The binder covers a mixed surface on a cupin domain-containing protein from an uncultured Microbacterium species. Strands supply aromatic side chains, loops add valines and prolines, and acidic residues lie among them and on a short helix.

Target sequence: MRDDAPIAVTQARDRSLDLVPVVDEQIVRGQPRTGFTPVTTALGVEIGVWEMTSGAMTDVETDEVFVVVEGEGTVSVLVDGRPTESFPLAPGVVCRLTAGTTALWEIPHRLRKVYVTAAPPSP

The starting design is a 64-residue minibinder: MVKFPGPNFLYRYLDSLVRSGAPEEELREVIRQFIEQNPVKRSPEASFEALIGILEVFKEAAAR

Every structure and outcome here is computed, with binding judged from predicted interfaces and never measured.

At the start, the binder's first helix lies across target Phe36, Tyr115 and Thr117 and reaches the prolines near the target's C-terminus. Its third helix meets target Val20 and Phe36. Each step makes one mutation in the binder, always starting from the best design so far and comparing against it.

## Step 1: Ser47 to Arg

Changing Ser47 to Arg makes the modelled interaction much stronger. The serine, on the third helix, only grazes target Glu25. Arginine is longer and positively charged, and it forms a salt bridge with that glutamate, which probably explains the gain. Arg47 is carried forward.

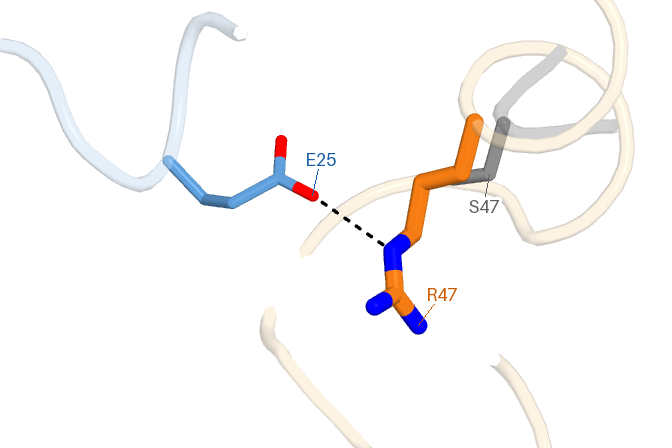
Ser47 to Arg beside target Glu25, with the old side chain in gray, the new one in orange and the target in blue. Each close-up shows one of several predicted models, with close polar atoms joined by dashes; the discussion ignores those that don't recur across predictions.

## Step 2: Pro7 to Arg

Pro7 to Arg leaves the modelled interaction about the same. Proline, in the first helix, rests against target Gln26. Arginine keeps that contact, reaches target Asp59 and hydrogen bonds to target Thr34, while binder Asn8 gains a hydrogen bond to the same aspartate. The extra contacts bring no clear benefit, and the mutation is set aside.

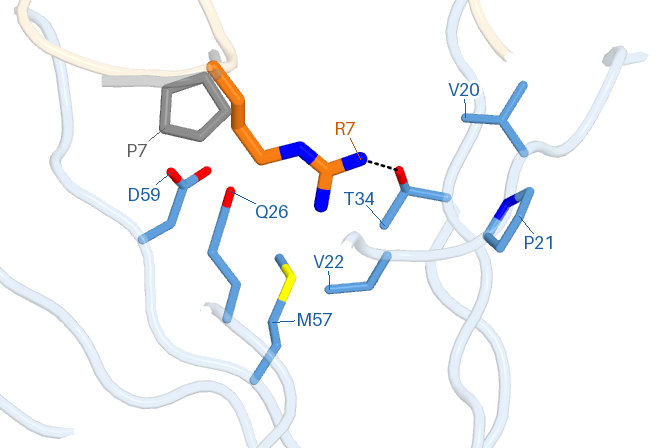
Pro7 to Arg, with target residues including Gln26, Thr34 and Asp59.

## Step 3: Arg64 to Pro

With Arg64 to Pro, the design underperforms badly in silico. The arginine at the binder's C-terminus forms a salt bridge with target Asp18, whereas proline has no charge and finds no lasting partner. Losing that pairing is the likely cost, so Arg64 stays.

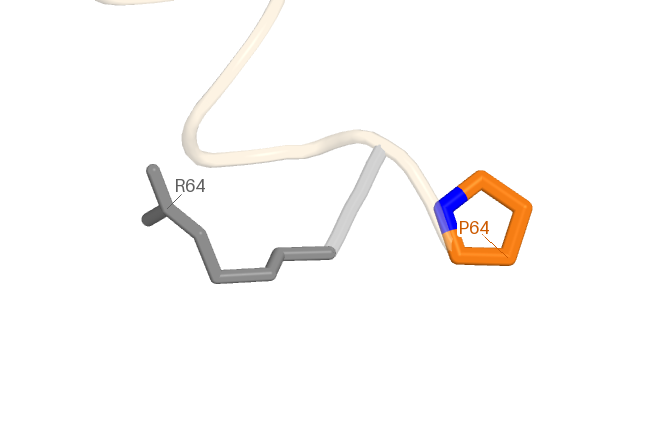
Arg64 to Pro, with the old binder superimposed on the new pose and no target residue near enough to draw.

## Step 4: Arg47 to Asn

The modelled interaction gets much weaker on changing Arg47 to Asn. Short, neutral asparagine gives up the salt bridge to target Glu25, and binder Arg42 also stops resting against target Asp24. Like serine, asparagine is polar, which suggests that polarity here is no substitute for reach and positive charge. Arg47 remains.

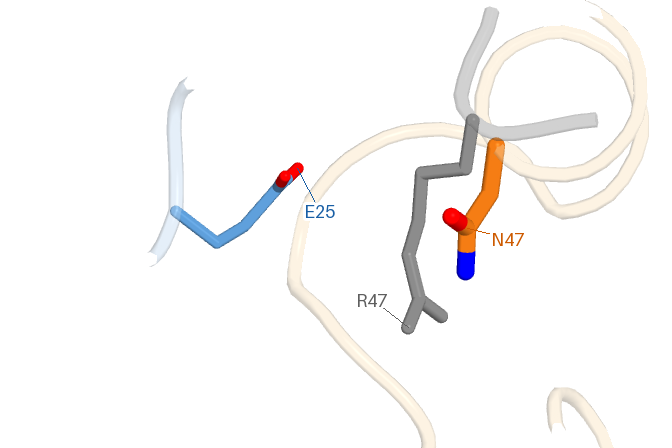
Arg47 to Asn next to target Glu25.

## Step 5: Asp15 to Gln

Asp15 to Gln underperforms by a wide margin in silico. From the first helix, both side chains lie against the ring of target Phe36. Glutamine removes a charge and adds length while staying polar, but the contacts do not explain so large a drop. The mutation is discarded.

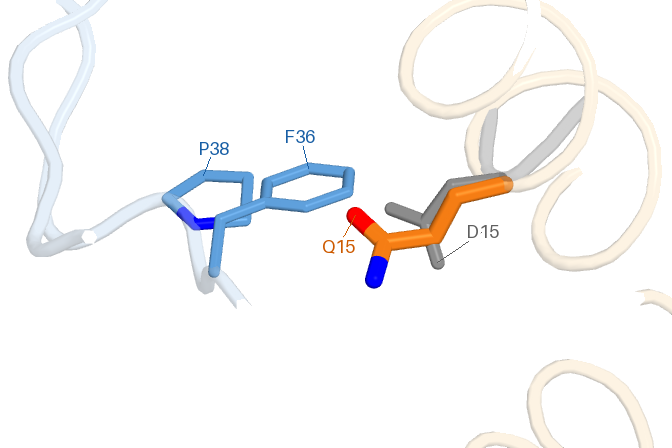
Asp15 to Gln near target Phe36 and Pro38.

## Step 6: Ile54 to Ala

Mutating Ile54 to Ala greatly weakens the modelled interaction. Isoleucine, on the third helix, makes a hydrophobic contact with target Val20. Alanine still touches the valine, but its lone methyl group presumably buries much less of it. New contacts elsewhere, including binder Tyr11 against that same valine, do not compensate, and Ile54 is retained.

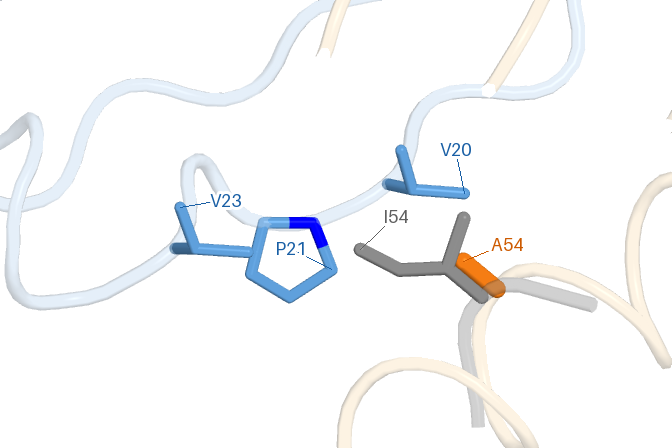
Ile54 to Ala with target Val20, Pro21 and Val23.

## Step 7: Arg42 to Glu

After Arg42 to Glu, the modelled interaction is far weaker. This loop arginine forms salt bridges with target Asp24 and Glu25. Glutamate puts a negative charge beside both, probably turning attraction into repulsion. Farther away, binder Arg12 trades its salt bridge with target Glu46 for one with target Glu64 and loses its hydrogen bond to the backbone of target Ala118. Arg42 stays.

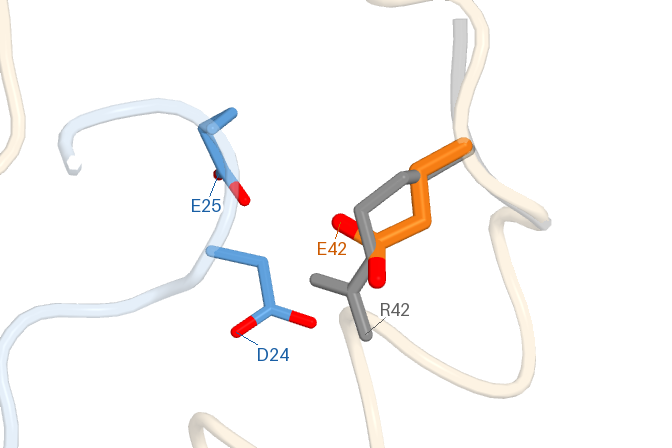
Arg42 to Glu beside target Asp24 and Glu25.

## Step 8: Arg42 to Asp

Arg42 to Asp underperforms severely in silico. Where arginine pairs with target Asp24 and Glu25, the aspartate variant cannot be placed reliably on the target, so its contacts cannot be interpreted. The result is consistent with this acidic patch disfavoring another acid, and the mutation is dropped.

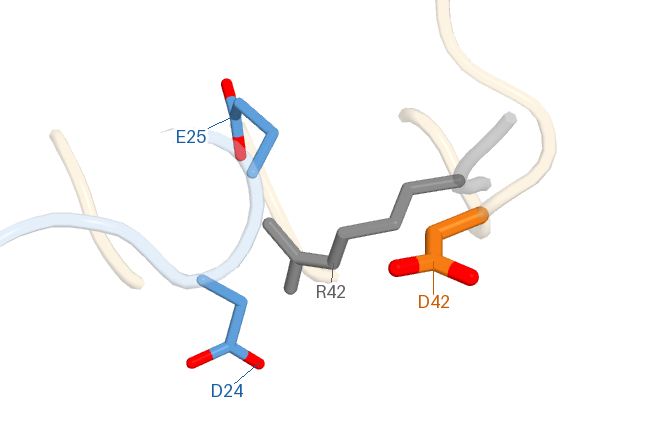
Arg42 to Asp, shown with target Asp24 and Glu25.

## Step 9: Ala61 to Gln

Changing Ala61 to Gln weakens the modelled interaction. Alanine, late in the third helix, only brushes target Asp18, while glutamine makes fuller contact. A larger polar group may be awkward beside the aspartate that binder Arg64 pairs with, though the contacts show no clear cause. Ala61 is kept.

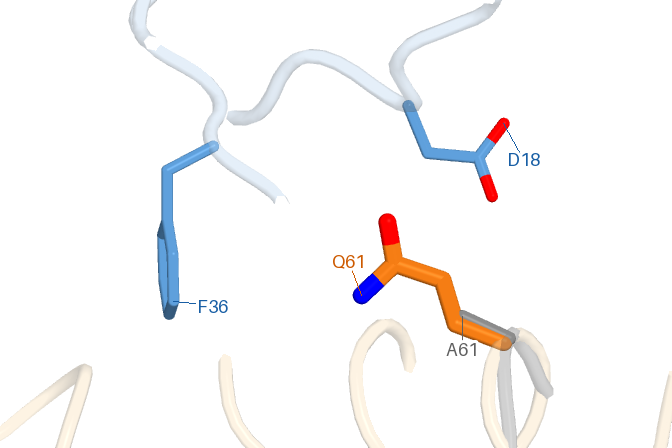
Ala61 to Gln near target Asp18 and Phe36.

## Step 10: Ser16 to Tyr

Ser16 to Tyr performs about as well in silico as the best design so far. Serine, in the first helix, touches target Pro120, and the tyrosine ring extends to target Pro121. However, binder Tyr13 loses its own contact with that second proline, and binder Arg12 loses its bonds to target Glu46 and Ala118. Gains and losses may cancel, and Ser16 stays.

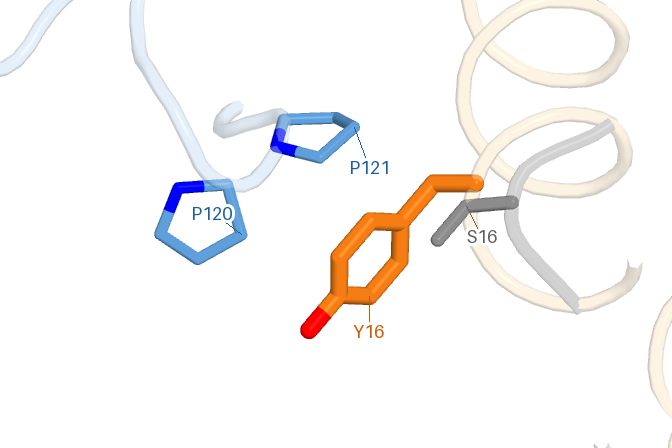
Ser16 to Tyr alongside target Pro120 and Pro121.

## Step 11: Ile54 to Tyr

The mutation Ile54 to Tyr makes the modelled interaction much weaker. Tyrosine keeps isoleucine's contact with target Val20, adds target Val23 and hydrogen bonds to the backbone of target Pro21. Meanwhile, binder Arg42 no longer rests against target Asp24. The bulky ring may disturb the fit of the surrounding interface, and it is not adopted.

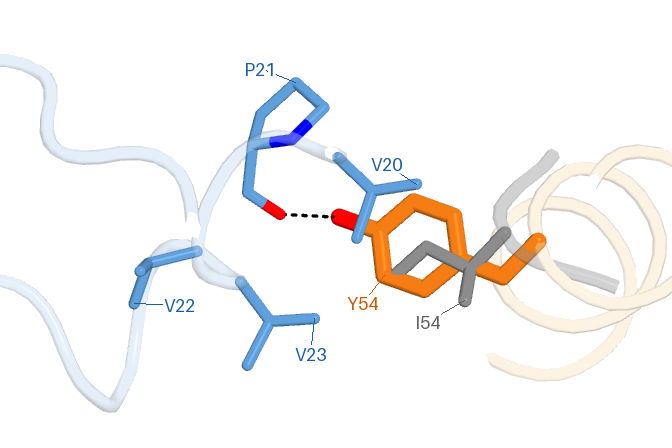
Ile54 to Tyr with target Val20, Pro21, Val22 and Val23.

## Step 12: Ile54 to Val

Ile54 to Val underperforms in silico, though less sharply than alanine or tyrosine. Valine still meets target Val20 and is branched like isoleucine, but has one carbon fewer. The series suggests a hydrophobic site that is sensitive to size, with isoleucine the closest fit among those tried. It stays in place.

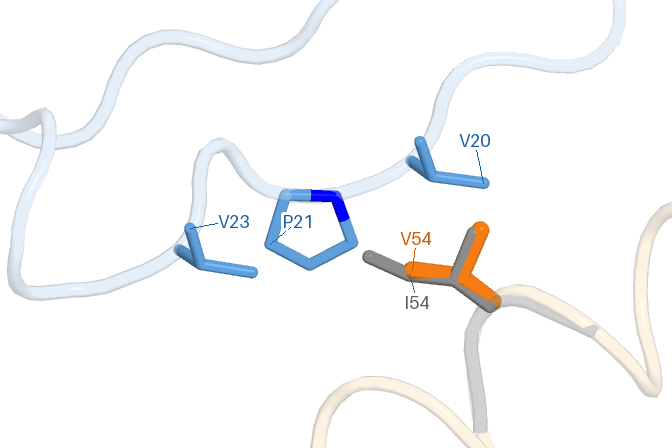
Ile54 to Val facing target Val20, Pro21 and Val23.

## Step 13: Tyr13 to Gly

With Tyr13 to Gly, the modelled interaction gets far weaker. The tyrosine lies against target Pro121, a common pairing of aromatic and proline rings. Glycine loses that contact and the binder shifts: its Phe58 leaves target Phe36, and its Arg12 loses the hydrogen bond to target Ala118. Both the missing ring and glycine's tendency to loosen a helix could contribute. Tyr13 is retained.

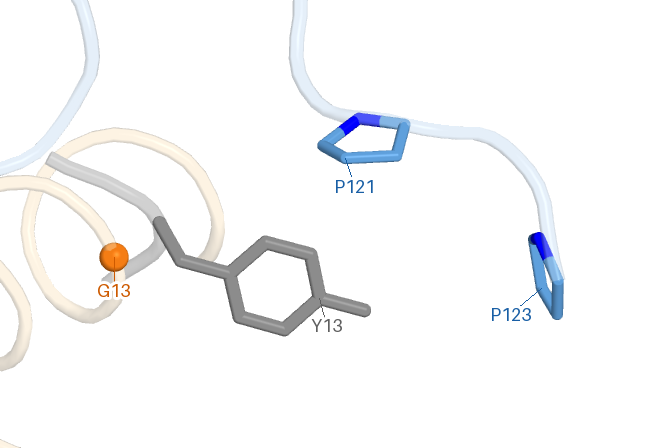
Tyr13 to Gly near target Pro121 and Pro123.

## Step 14: Asp15 to Phe

Asp15 to Phe outperforms the best design so far in silico. Aspartate touches target Phe36 alone, whereas phenylalanine covers target Pro38 as well. A nonpolar side chain seems to suit this nonpolar patch, since merely removing the charge with glutamine does not help. Phe15 is carried forward with Arg47.

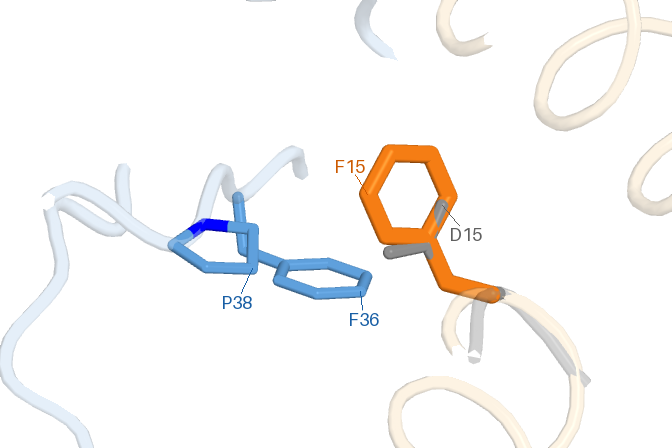
Asp15 to Phe beside target Phe36 and Pro38.

## Step 15: Pro7 to Phe

Changing Pro7 to Phe strengthens the modelled interaction. Beyond proline's contact with target Gln26, the ring spreads over target Val23, Glu25 and Asp59. Binder residues 7 and 8 also gain backbone hydrogen bonds to that aspartate. Broader coverage may help, as may the backbone NH that proline lacks. Phe7 joins the best design so far.

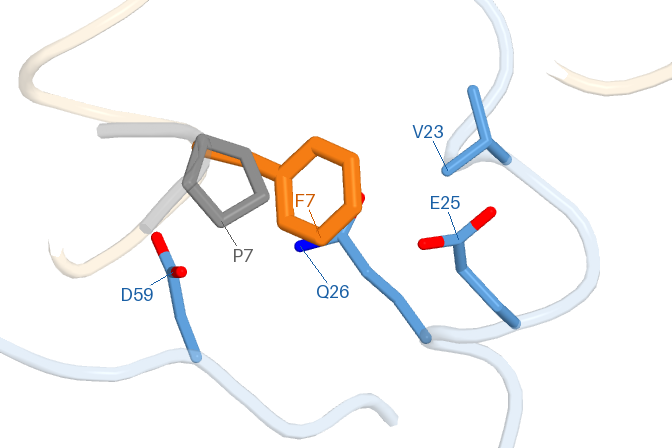
Pro7 to Phe among target Val23, Glu25, Gln26 and Asp59.

## Step 16: Phe15 to Leu

Phe15 to Leu makes little difference in silico. Leucine covers target Phe36 and Pro38 just as phenylalanine does, which suggests that hydrophobic bulk matters more here than an aromatic ring. With no clear gain from the swap, Phe15 stays.

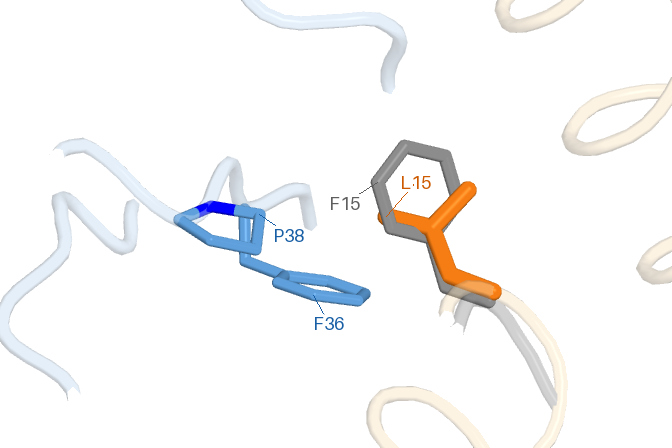
Phe15 to Leu with target Phe36 and Pro38.

## Step 17: Pro5 to Tyr

On changing Pro5 to Tyr, the modelled interaction holds roughly steady. Proline, in the loop before the first helix, touches target Val60. Tyrosine also reaches target Thr62, Ala99 and Gly100, and the contacts do not reveal why this wider footprint earns nothing. Pro5 remains.

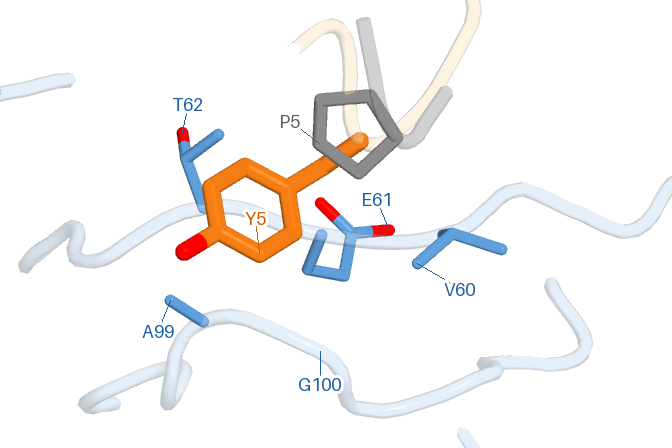
Pro5 to Tyr near target Val60, Glu61, Thr62, Ala99 and Gly100.

## Step 18: Ile54 to Tyr in a new background

Ile54 to Tyr, now alongside Phe7 and Phe15, underperforms in silico, though less heavily than in step 11. Tyrosine again reaches beyond target Val20 to Val23 and bonds to the backbone of target Pro21. Along the same helix, binder Phe58 loses target Phe36 and binder Ala61 loses target Asp18. The ring appears to gain its contacts at other residues' expense, so Ile54 stays.

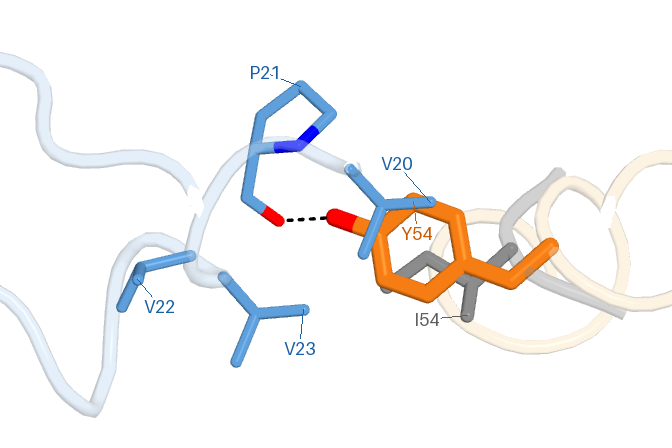
Ile54 to Tyr beside the target stretch from Val20 to Val23.

## Step 19: Phe7 to Gln

The modelled interaction gets weaker with Phe7 to Gln. Glutamine keeps the backbone hydrogen bond to target Asp59 and adds hydrogen bonds to target Val23, Gln26 and Thr34, but gives up the ring's packing against target Glu25 and Asp59. Polar groups must shed water to form such bonds, so they may be worth less than the surface the ring covers. Phe7 is kept.

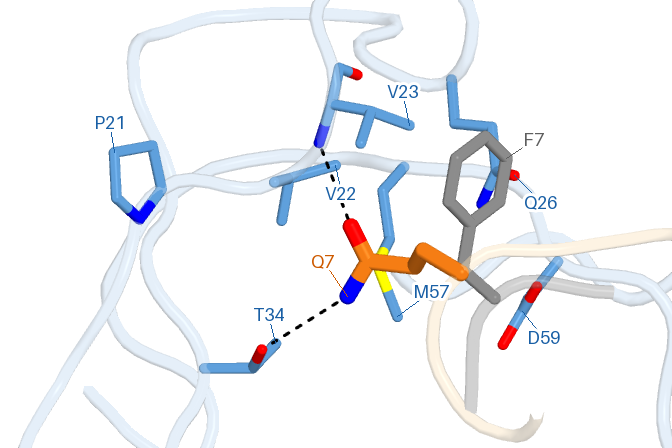
Phe7 to Gln, with target residues including Val22, Val23, Gln26, Thr34 and Asp59.

## The resulting design

The best design overall combines Ser47 to Arg, Asp15 to Phe and Pro7 to Phe. It far outperforms the start in silico, and its interface is predicted with confidence.

Final sequence: MVKFPGFNFLYRYLFSLVRSGAPEEELREVIRQFIEQNPVKRSPEARFEALIGILEVFKEAAAR

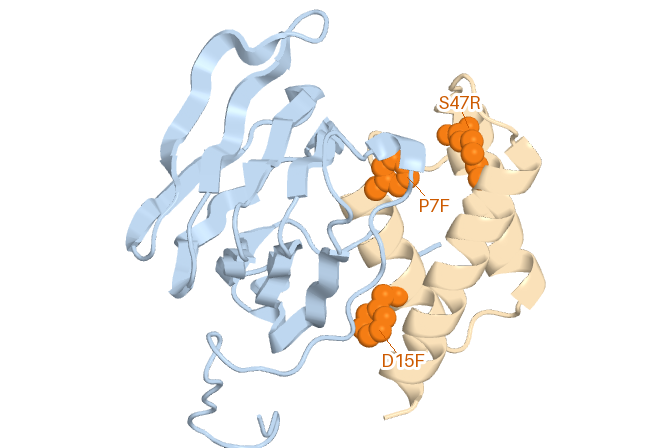
The whole final complex, with the target in pale blue, the binder in pale orange and the side chains changed from the start as orange spheres.

## What this target wants

The predictions favor long, positive side chains facing the target's acids: binder Arg42 and Arg47 at target Asp24 and Glu25, and binder Arg64 at target Asp18. Binder Arg12 also pairs with target Glu46, though no mutation tests it.

Elsewhere they favor well-fitted hydrophobic contacts. On the binder, that means phenylalanine at position 7, phenylalanine or leucine at 15 over target Phe36 and Pro38, tyrosine at 13 against target Pro121, and isoleucine at 54 against target Val20. Binder positions 5 and 16 accept tyrosine without benefiting from it.

The binder changes to avoid, by these predictions, are acids at 42, loss of the arginine at 47 or 64, glycine at 13, glutamine at 7, 15 or 61, and a smaller or much bulkier residue at 54. Extra contacts alone do not ensure stronger predicted binding, especially when existing ones are lost along the way.